Substitutions in a nanobody against a Dabb family protein

The target, a Dabb family protein from Gemmatimonadota: MIHHVVCFRFKPGTTPEAIAQAAQAVLGMPREIPYIRGIAFGPNLAPNAAEWSHVLLVRLDDMDAVNRYAADPAHVRVVTEVLGPIREARLAVDLEVHA

The starting binder, a nanobody: QVQLVESGGGLVQPGGSLRLSCAASGFIFNIVSMGWYRQAPGKQRELVARFYSDGGTKYADSVKGRFTISGDNAKNTVYLQMNSLKPEDTAVYYCNAVIIIYGRVAEAYDYWGQGTQVTVSS

Every structure and outcome here is computed, and nothing is measured in a lab. Numbering runs sequentially along each chain and follows no antibody scheme.

The site is mostly helical, spanning target M63 to G84, with R87 in a loop and R90 on a strand. At the start, the nanobody's CDR2 faces target P73 through E81, CDR1 meets A71 and V76, and CDR3 reaches V66, N67, A70, A71 and R90. Each candidate is compared with the baseline, the best design so far. Substitutions always refer to the binder.

Binder G56, in CDR2, just grazes target R77. Is any binding benefit predicted from G56T?

Prediction: None. It is a large liability, and the model cannot place the binder with confidence. Glycine allows backbone angles that a branched threonine resists, so the loop may be strained.

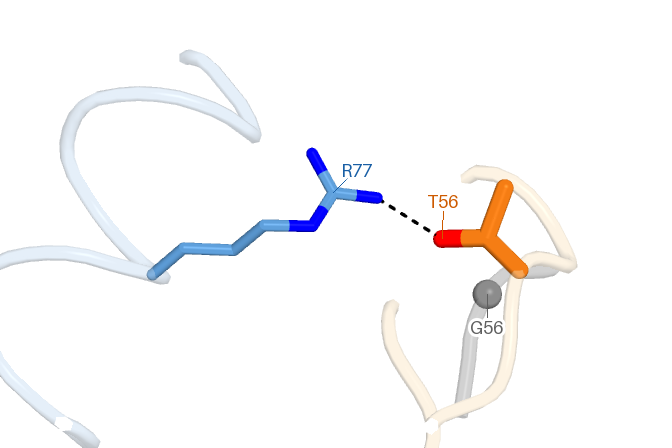
G56T beside target R77, with the old side chain gray, the new one orange and target residues blue. Dashes in these pictures mark polar contacts in a single prediction; the text counts only contacts that most of the models share.

Binder D54, in CDR2, rests against target P73 and forms a salt bridge with R77. If we introduce D54T, should we expect the binder to improve?

Prediction: No, expect a steep decline, with no reliable pose. Threonine is uncharged, so losing the partner for R77's positive charge is the likely cost.

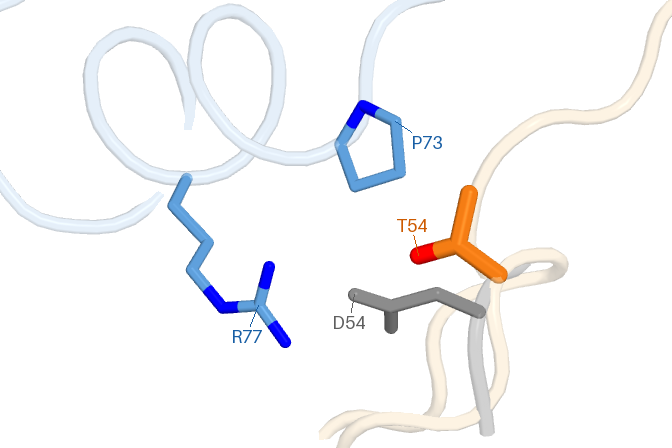
D54T laid onto the baseline's pose, with target P73 and R77.

Binder Y102, in CDR3, lies against target N67. Categorise the predicted effect of Y102P: affinity-enhancing, affinity-reducing or affinity-neutral.

Prediction: Affinity-neutral, and the baseline stays. Proline makes no lasting contact with the target, which suggests that the tyrosine's contact with N67 is dispensable.

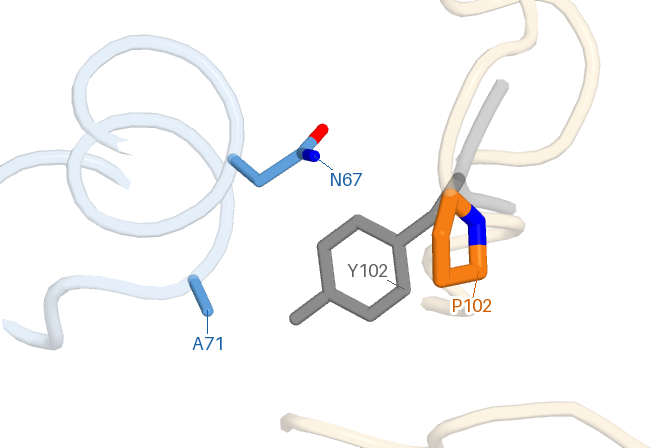
Y102P near target N67 and A71.

Return to binder G56, at the edge of target R77. Could G56S give the binder a tighter hold?

Prediction: No, a looser hold. Serine hydrogen-bonds to R77 and binder E107 settles against target R90, yet the design declines. Together with the larger loss from threonine, this suggests that the loop needs glycine's flexibility or small size more than an extra bond.

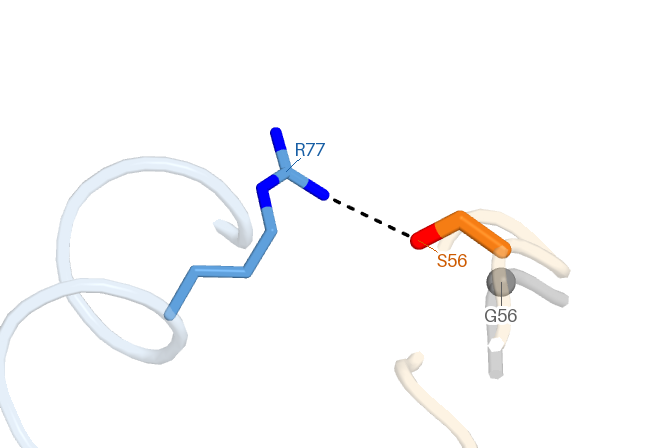
G56S beside target R77.

Binder Y109, in CDR3, has no persistent target contact. Should any binding benefit be expected from Y109S?

Prediction: No benefit, no harm, and it is not kept. Serine also stays clear of the target, so in this pose the position seems to matter little.

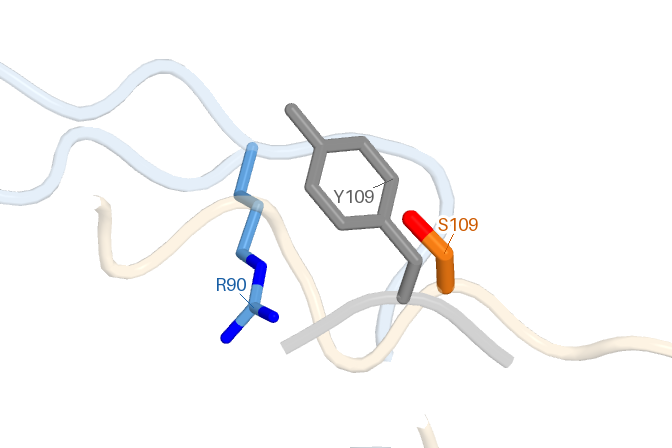
Y109S with target R90.

Binder R50, in CDR2, leans on target T80, while V105, in CDR3, brushes M63, A92 and D94. If we introduce R50N and V105N together, should we expect improvement?

Prediction: No, expect a large decline and an uncertain pose. Asparagine may be too short to reach T80 from position 50, or too polar to replace valine, but the two effects cannot be separated.

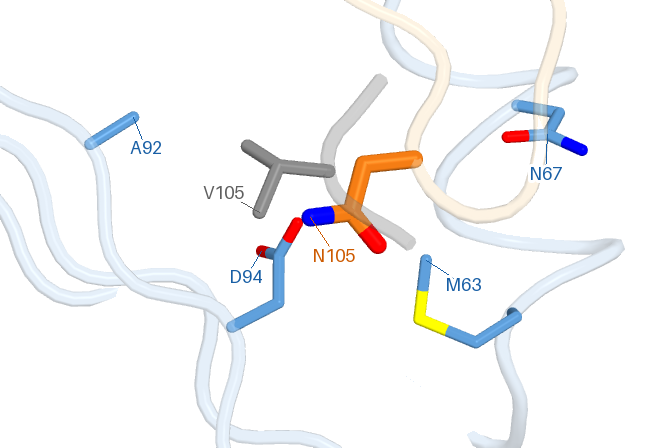
V105N with target M63, N67, A92 and D94.

Binder E107, in CDR3, lightly touches target R90 and A92. Does E107G come out as affinity-enhancing, affinity-reducing or affinity-neutral in the model?

Prediction: Strongly affinity-reducing, with no dependable pose. Such light contacts hardly explain it. Glycine may loosen the loop, and it removes a negative charge near R90.

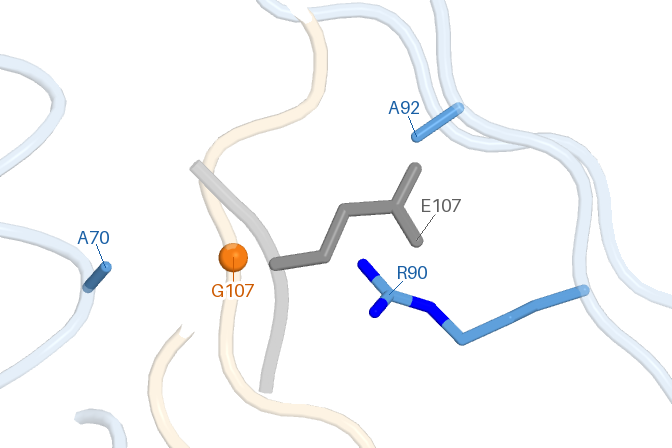
E107G with target A70, R90 and A92.

Binder S33, in CDR1, skims target V76. Y52, in CDR2, packs against V76, R77 and E81 and hydrogen-bonds to T80 and E81. Could S33F with Y52N tighten the predicted hold?

Prediction: No, a far looser hold, and the binder finds no convincing position. Asparagine gives up the ring's broad surface and phenylalanine may crowd V76. Either could be responsible.

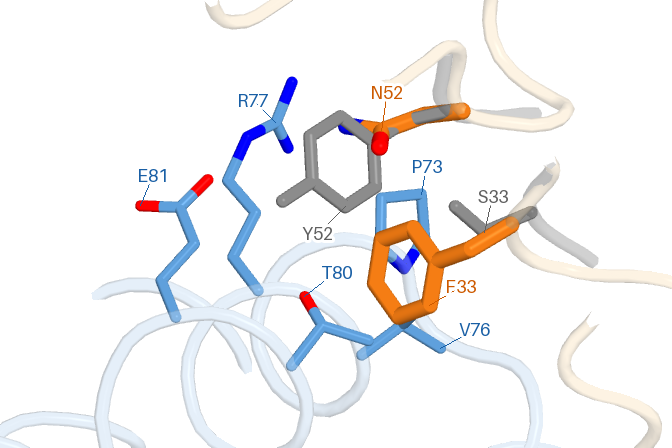
S33F and Y52N laid onto the baseline's pose, with target V76, R77, T80 and E81.

Now consider binder Y52 alone, with its packing and its hydrogen bonds to target T80 and E81. Is any binding benefit predicted from Y52S?

Prediction: None. It is a severe liability, leaving the pose unresolved. Serine keeps a hydroxyl but probably cannot reach the same partners or cover the helix as the ring does.

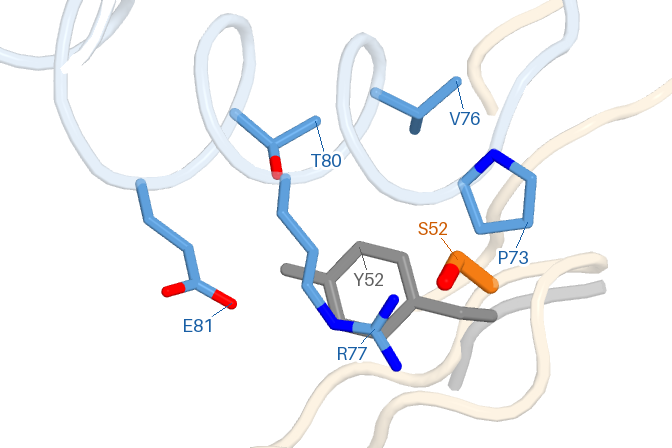
Y52S laid onto the baseline's pose, with target V76, R77, T80 and E81.

Binder Y102 still rests on target N67. If we introduce Y102T, should we expect a better binder?

Prediction: No, expect a sharp decline, without a trustworthy pose. Since proline is tolerated, losing the N67 contact does not explain this. Threonine may favor a different loop shape.

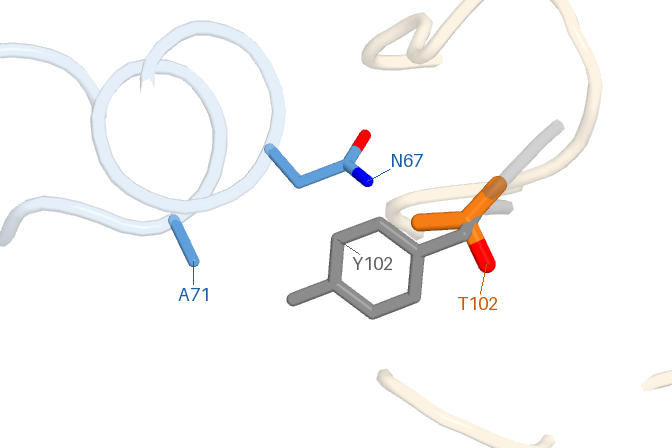
Y102T near target N67 and A71.

In CDR3, binder V98 grazes target T80, and A106 sits against V66 and N67. Categorise V98I with A106V by its predicted effect on affinity.

Prediction: Strongly affinity-reducing, and the placement becomes uncertain. Both substitutions add bulk, so crowding is plausible, though neither is tested alone.

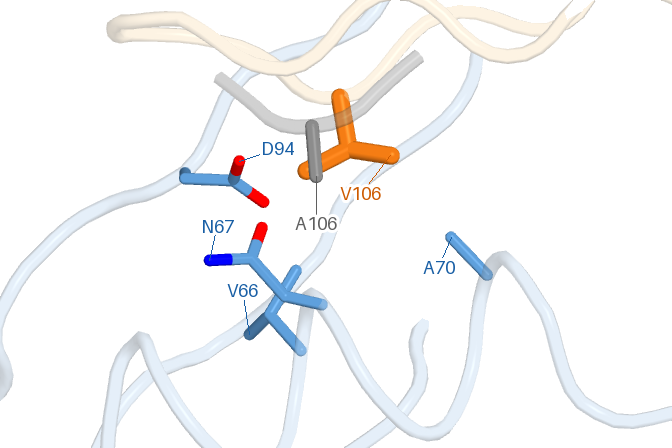
A106V with target V66, N67, A70 and D94.

Binder I100, in CDR3, covers target A70 and A71, and V105 brushes M63, A92 and D94. Could I100L with V105T give a tighter hold in the model?

Prediction: No, a much looser hold, with no settled pose. Leucine changes the branching and threonine adds polarity. Either might upset CDR3, but the contacts do not say which.

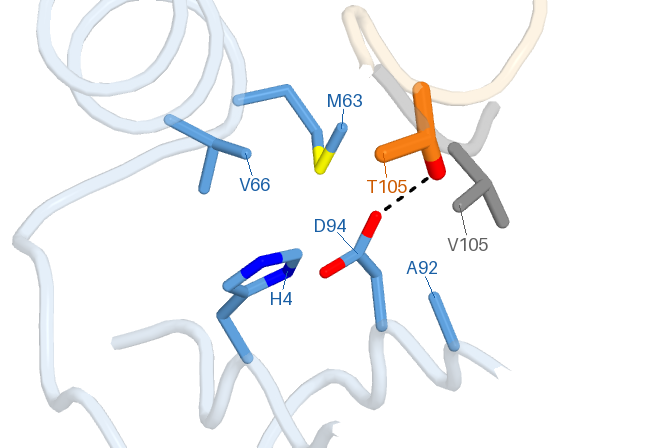
V105T with target M63, V66, A92 and D94.

Binder I100 lies on target A70 and A71, and Y102 on N67. Is any binding benefit expected from I100S with Y102L?

Prediction: Yes, a predicted benefit, and this becomes the baseline. Neither new residue holds a steady target contact. Instead the pose shifts: binder V105 takes over A70 and A71, and framework Y37 hydrogen-bonds to the backbone of target T80. Binder A106 leaves N67, and A108 loses its backbone hydrogen bond to R90. The gain probably comes from reseating CDR3, and neither substitution can be credited alone.

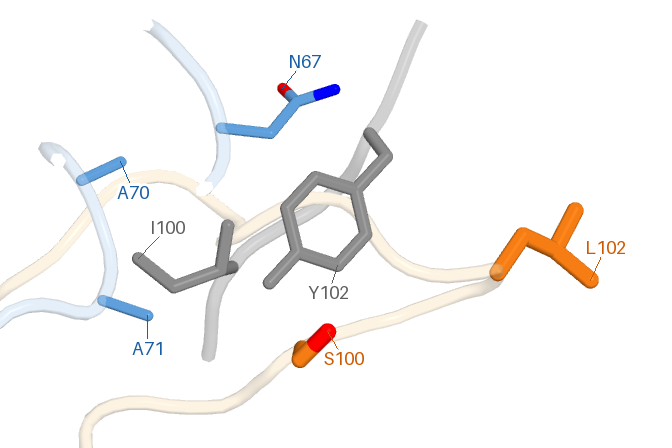
I100S and Y102L with target N67, A70 and A71.

In the new baseline, binder V98 lightly meets target V76 and T80. If we introduce V98R, should we expect improvement?

Prediction: No, expect a large decline, with no credible pose. A long, charged side chain probably fits poorly beside this largely nonpolar part of the helix.

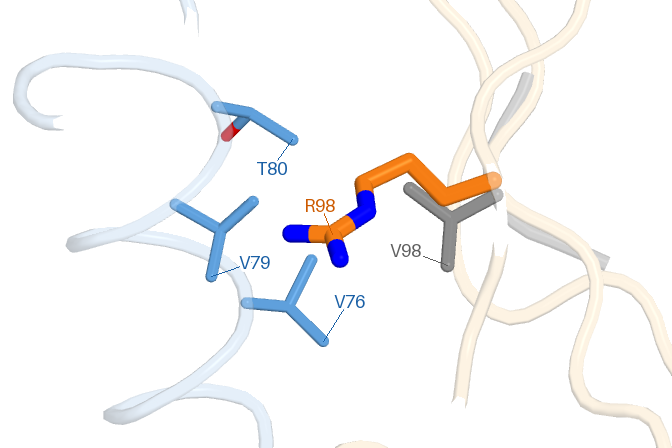
V98R laid onto the baseline's pose, with target V76, V79 and T80.

In CDR1, binder V32 packs against target A71, and S33 skims V76. In the model, is V32L with S33A affinity-enhancing, affinity-reducing or affinity-neutral?

Prediction: Strongly affinity-reducing, and no clear pose emerges. Leucine may be too long beside A71, or the serine hydroxyl may support the loop. The pair leaves this open.

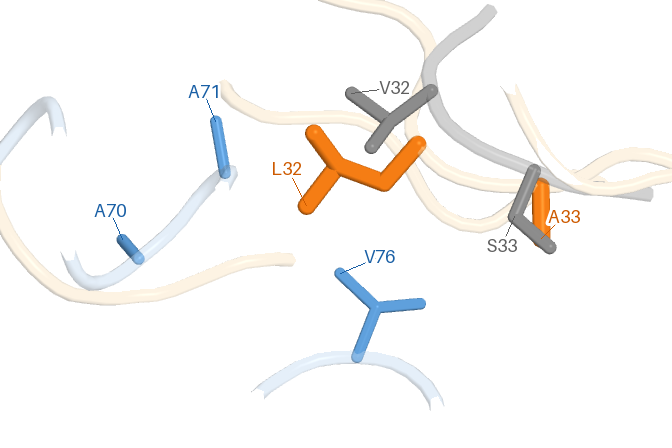
V32L and S33A with target A70, A71 and V76.

Binder Y52 keeps its contacts with target V76, R77, T80 and E81, while R104, in CDR3, just reaches N67. Could Y52W with R104I tighten the predicted hold?

Prediction: No, a far looser hold and a doubtful pose. Tryptophan is bulkier and lacks tyrosine's hydroxyl, which may spoil the fit, though losing the arginine could also contribute.

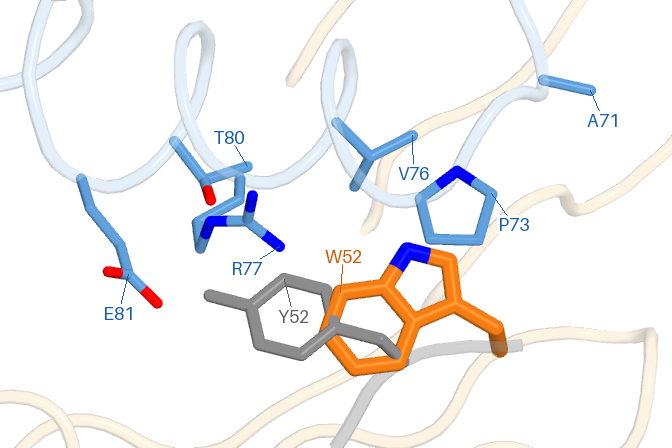
Y52W with target V76, R77, T80 and E81.

Since the pose shifted, binder Y109 lies against target T80, G84 and P85. Is any binding benefit predicted from Y109F?

Prediction: Yes, a predicted benefit, and the substitution joins the baseline. Phenylalanine stays on T80 and G84, although hydrogen bonds from binder Y37 to T80 and from A108 to R87 disappear. A purely nonpolar ring may suit this patch, as it has no hydroxyl to strip of water. The earlier neutral result for serine belongs to a pose in which this position makes no steady contact.

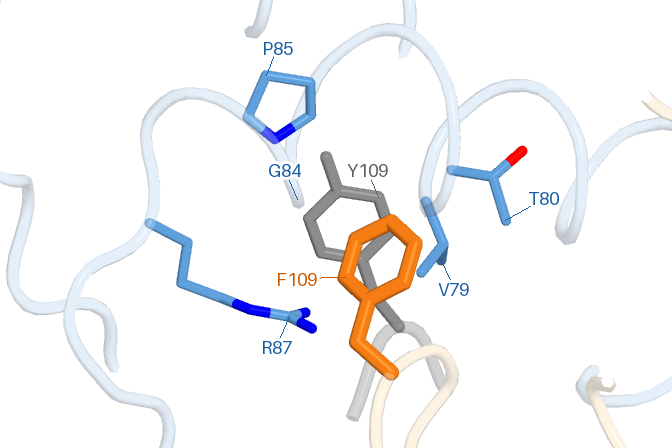
Y109F with target T80, G84, P85 and R87.

Binder K58, in CDR2, rests against target E81, and F109 against T80 and G84. If we introduce K58T and F109I, should we expect further improvement?

Prediction: No, expect a steep decline, with the binder's position in doubt. The pair removes both a positive charge beside E81 and a flat ring from the helix, and either loss might account for it.

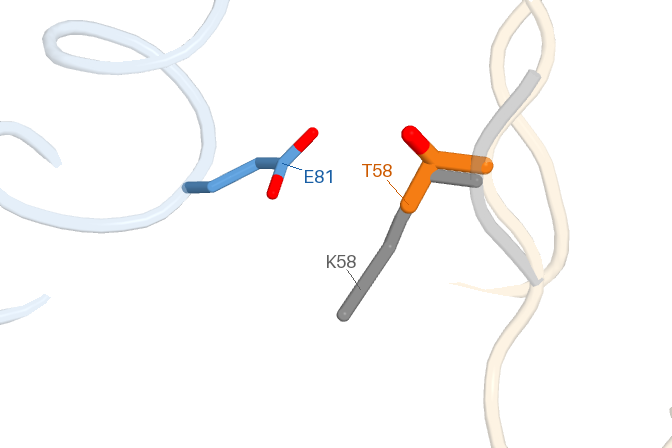
K58T laid onto the baseline's pose, with target E81.

Binder Y52 packs against target V76, R77 and E81 and hydrogen-bonds to T80 and E81. Categorise the predicted effect of Y52H on affinity.

Prediction: Strongly affinity-reducing. Histidine keeps the R77 packing and the E81 hydrogen bond but loses V76 and T80. Binder V32 moves from A71 to V76 and D54 leaves P73, while Y37 regains the T80 backbone and L47 meets E81. The shorter ring apparently cannot span the helix as tyrosine does.

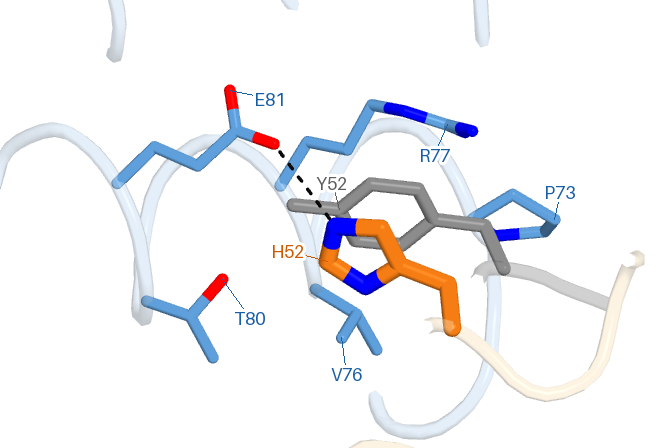
Y52H with target P73, V76, R77, T80 and E81.

The best design carries I100S, Y102L and Y109F. It is predicted to improve on the start, with moderate confidence in its interface.

Its sequence: QVQLVESGGGLVQPGGSLRLSCAASGFIFNIVSMGWYRQAPGKQRELVARFYSDGGTKYADSVKGRFTISGDNAKNTVYLQMNSLKPEDTAVYYCNAVISILGRVAEAFDYWGQGTQVTVSS

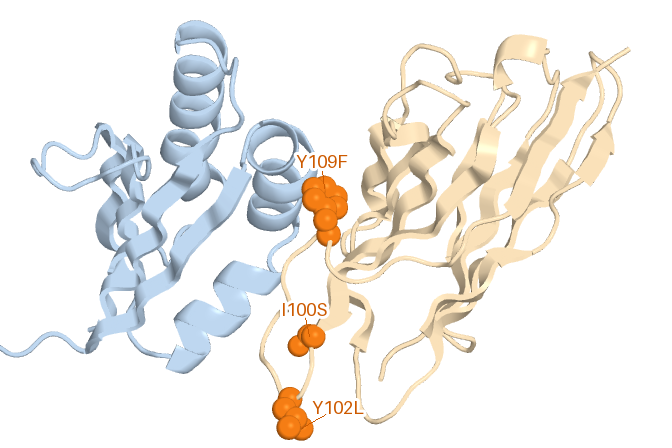
The final complex, with the target pale blue, the binder pale orange and the changed side chains as orange spheres.

Against this target, the predictions favor a CDR2 that matches the helix around R77 and E81. That means tyrosine at binder position 52 for packing and hydrogen bonds, aspartate at 54 to pair with target R77, and glycine at 56. Binder R50 and K58 contribute long side chains against T80 and E81, though neither is tested alone.

Elsewhere they favor nonpolar cover: binder V32 and V105 over target A70 and A71, and phenylalanine at 109 on T80 and G84. Position 107 appears to need its acid, which in the final model forms salt bridges with target R87 and R90. S100 and L102 help as a pair, apparently by letting CDR3 reseat.

The predictions argue against replacing Y52, removing the charge at 54 or 107, adding a side chain at 56, or placing arginine at 98 or threonine at 102. Even residues that hardly touch the target can matter, and a new hydrogen bond does not guarantee a better design.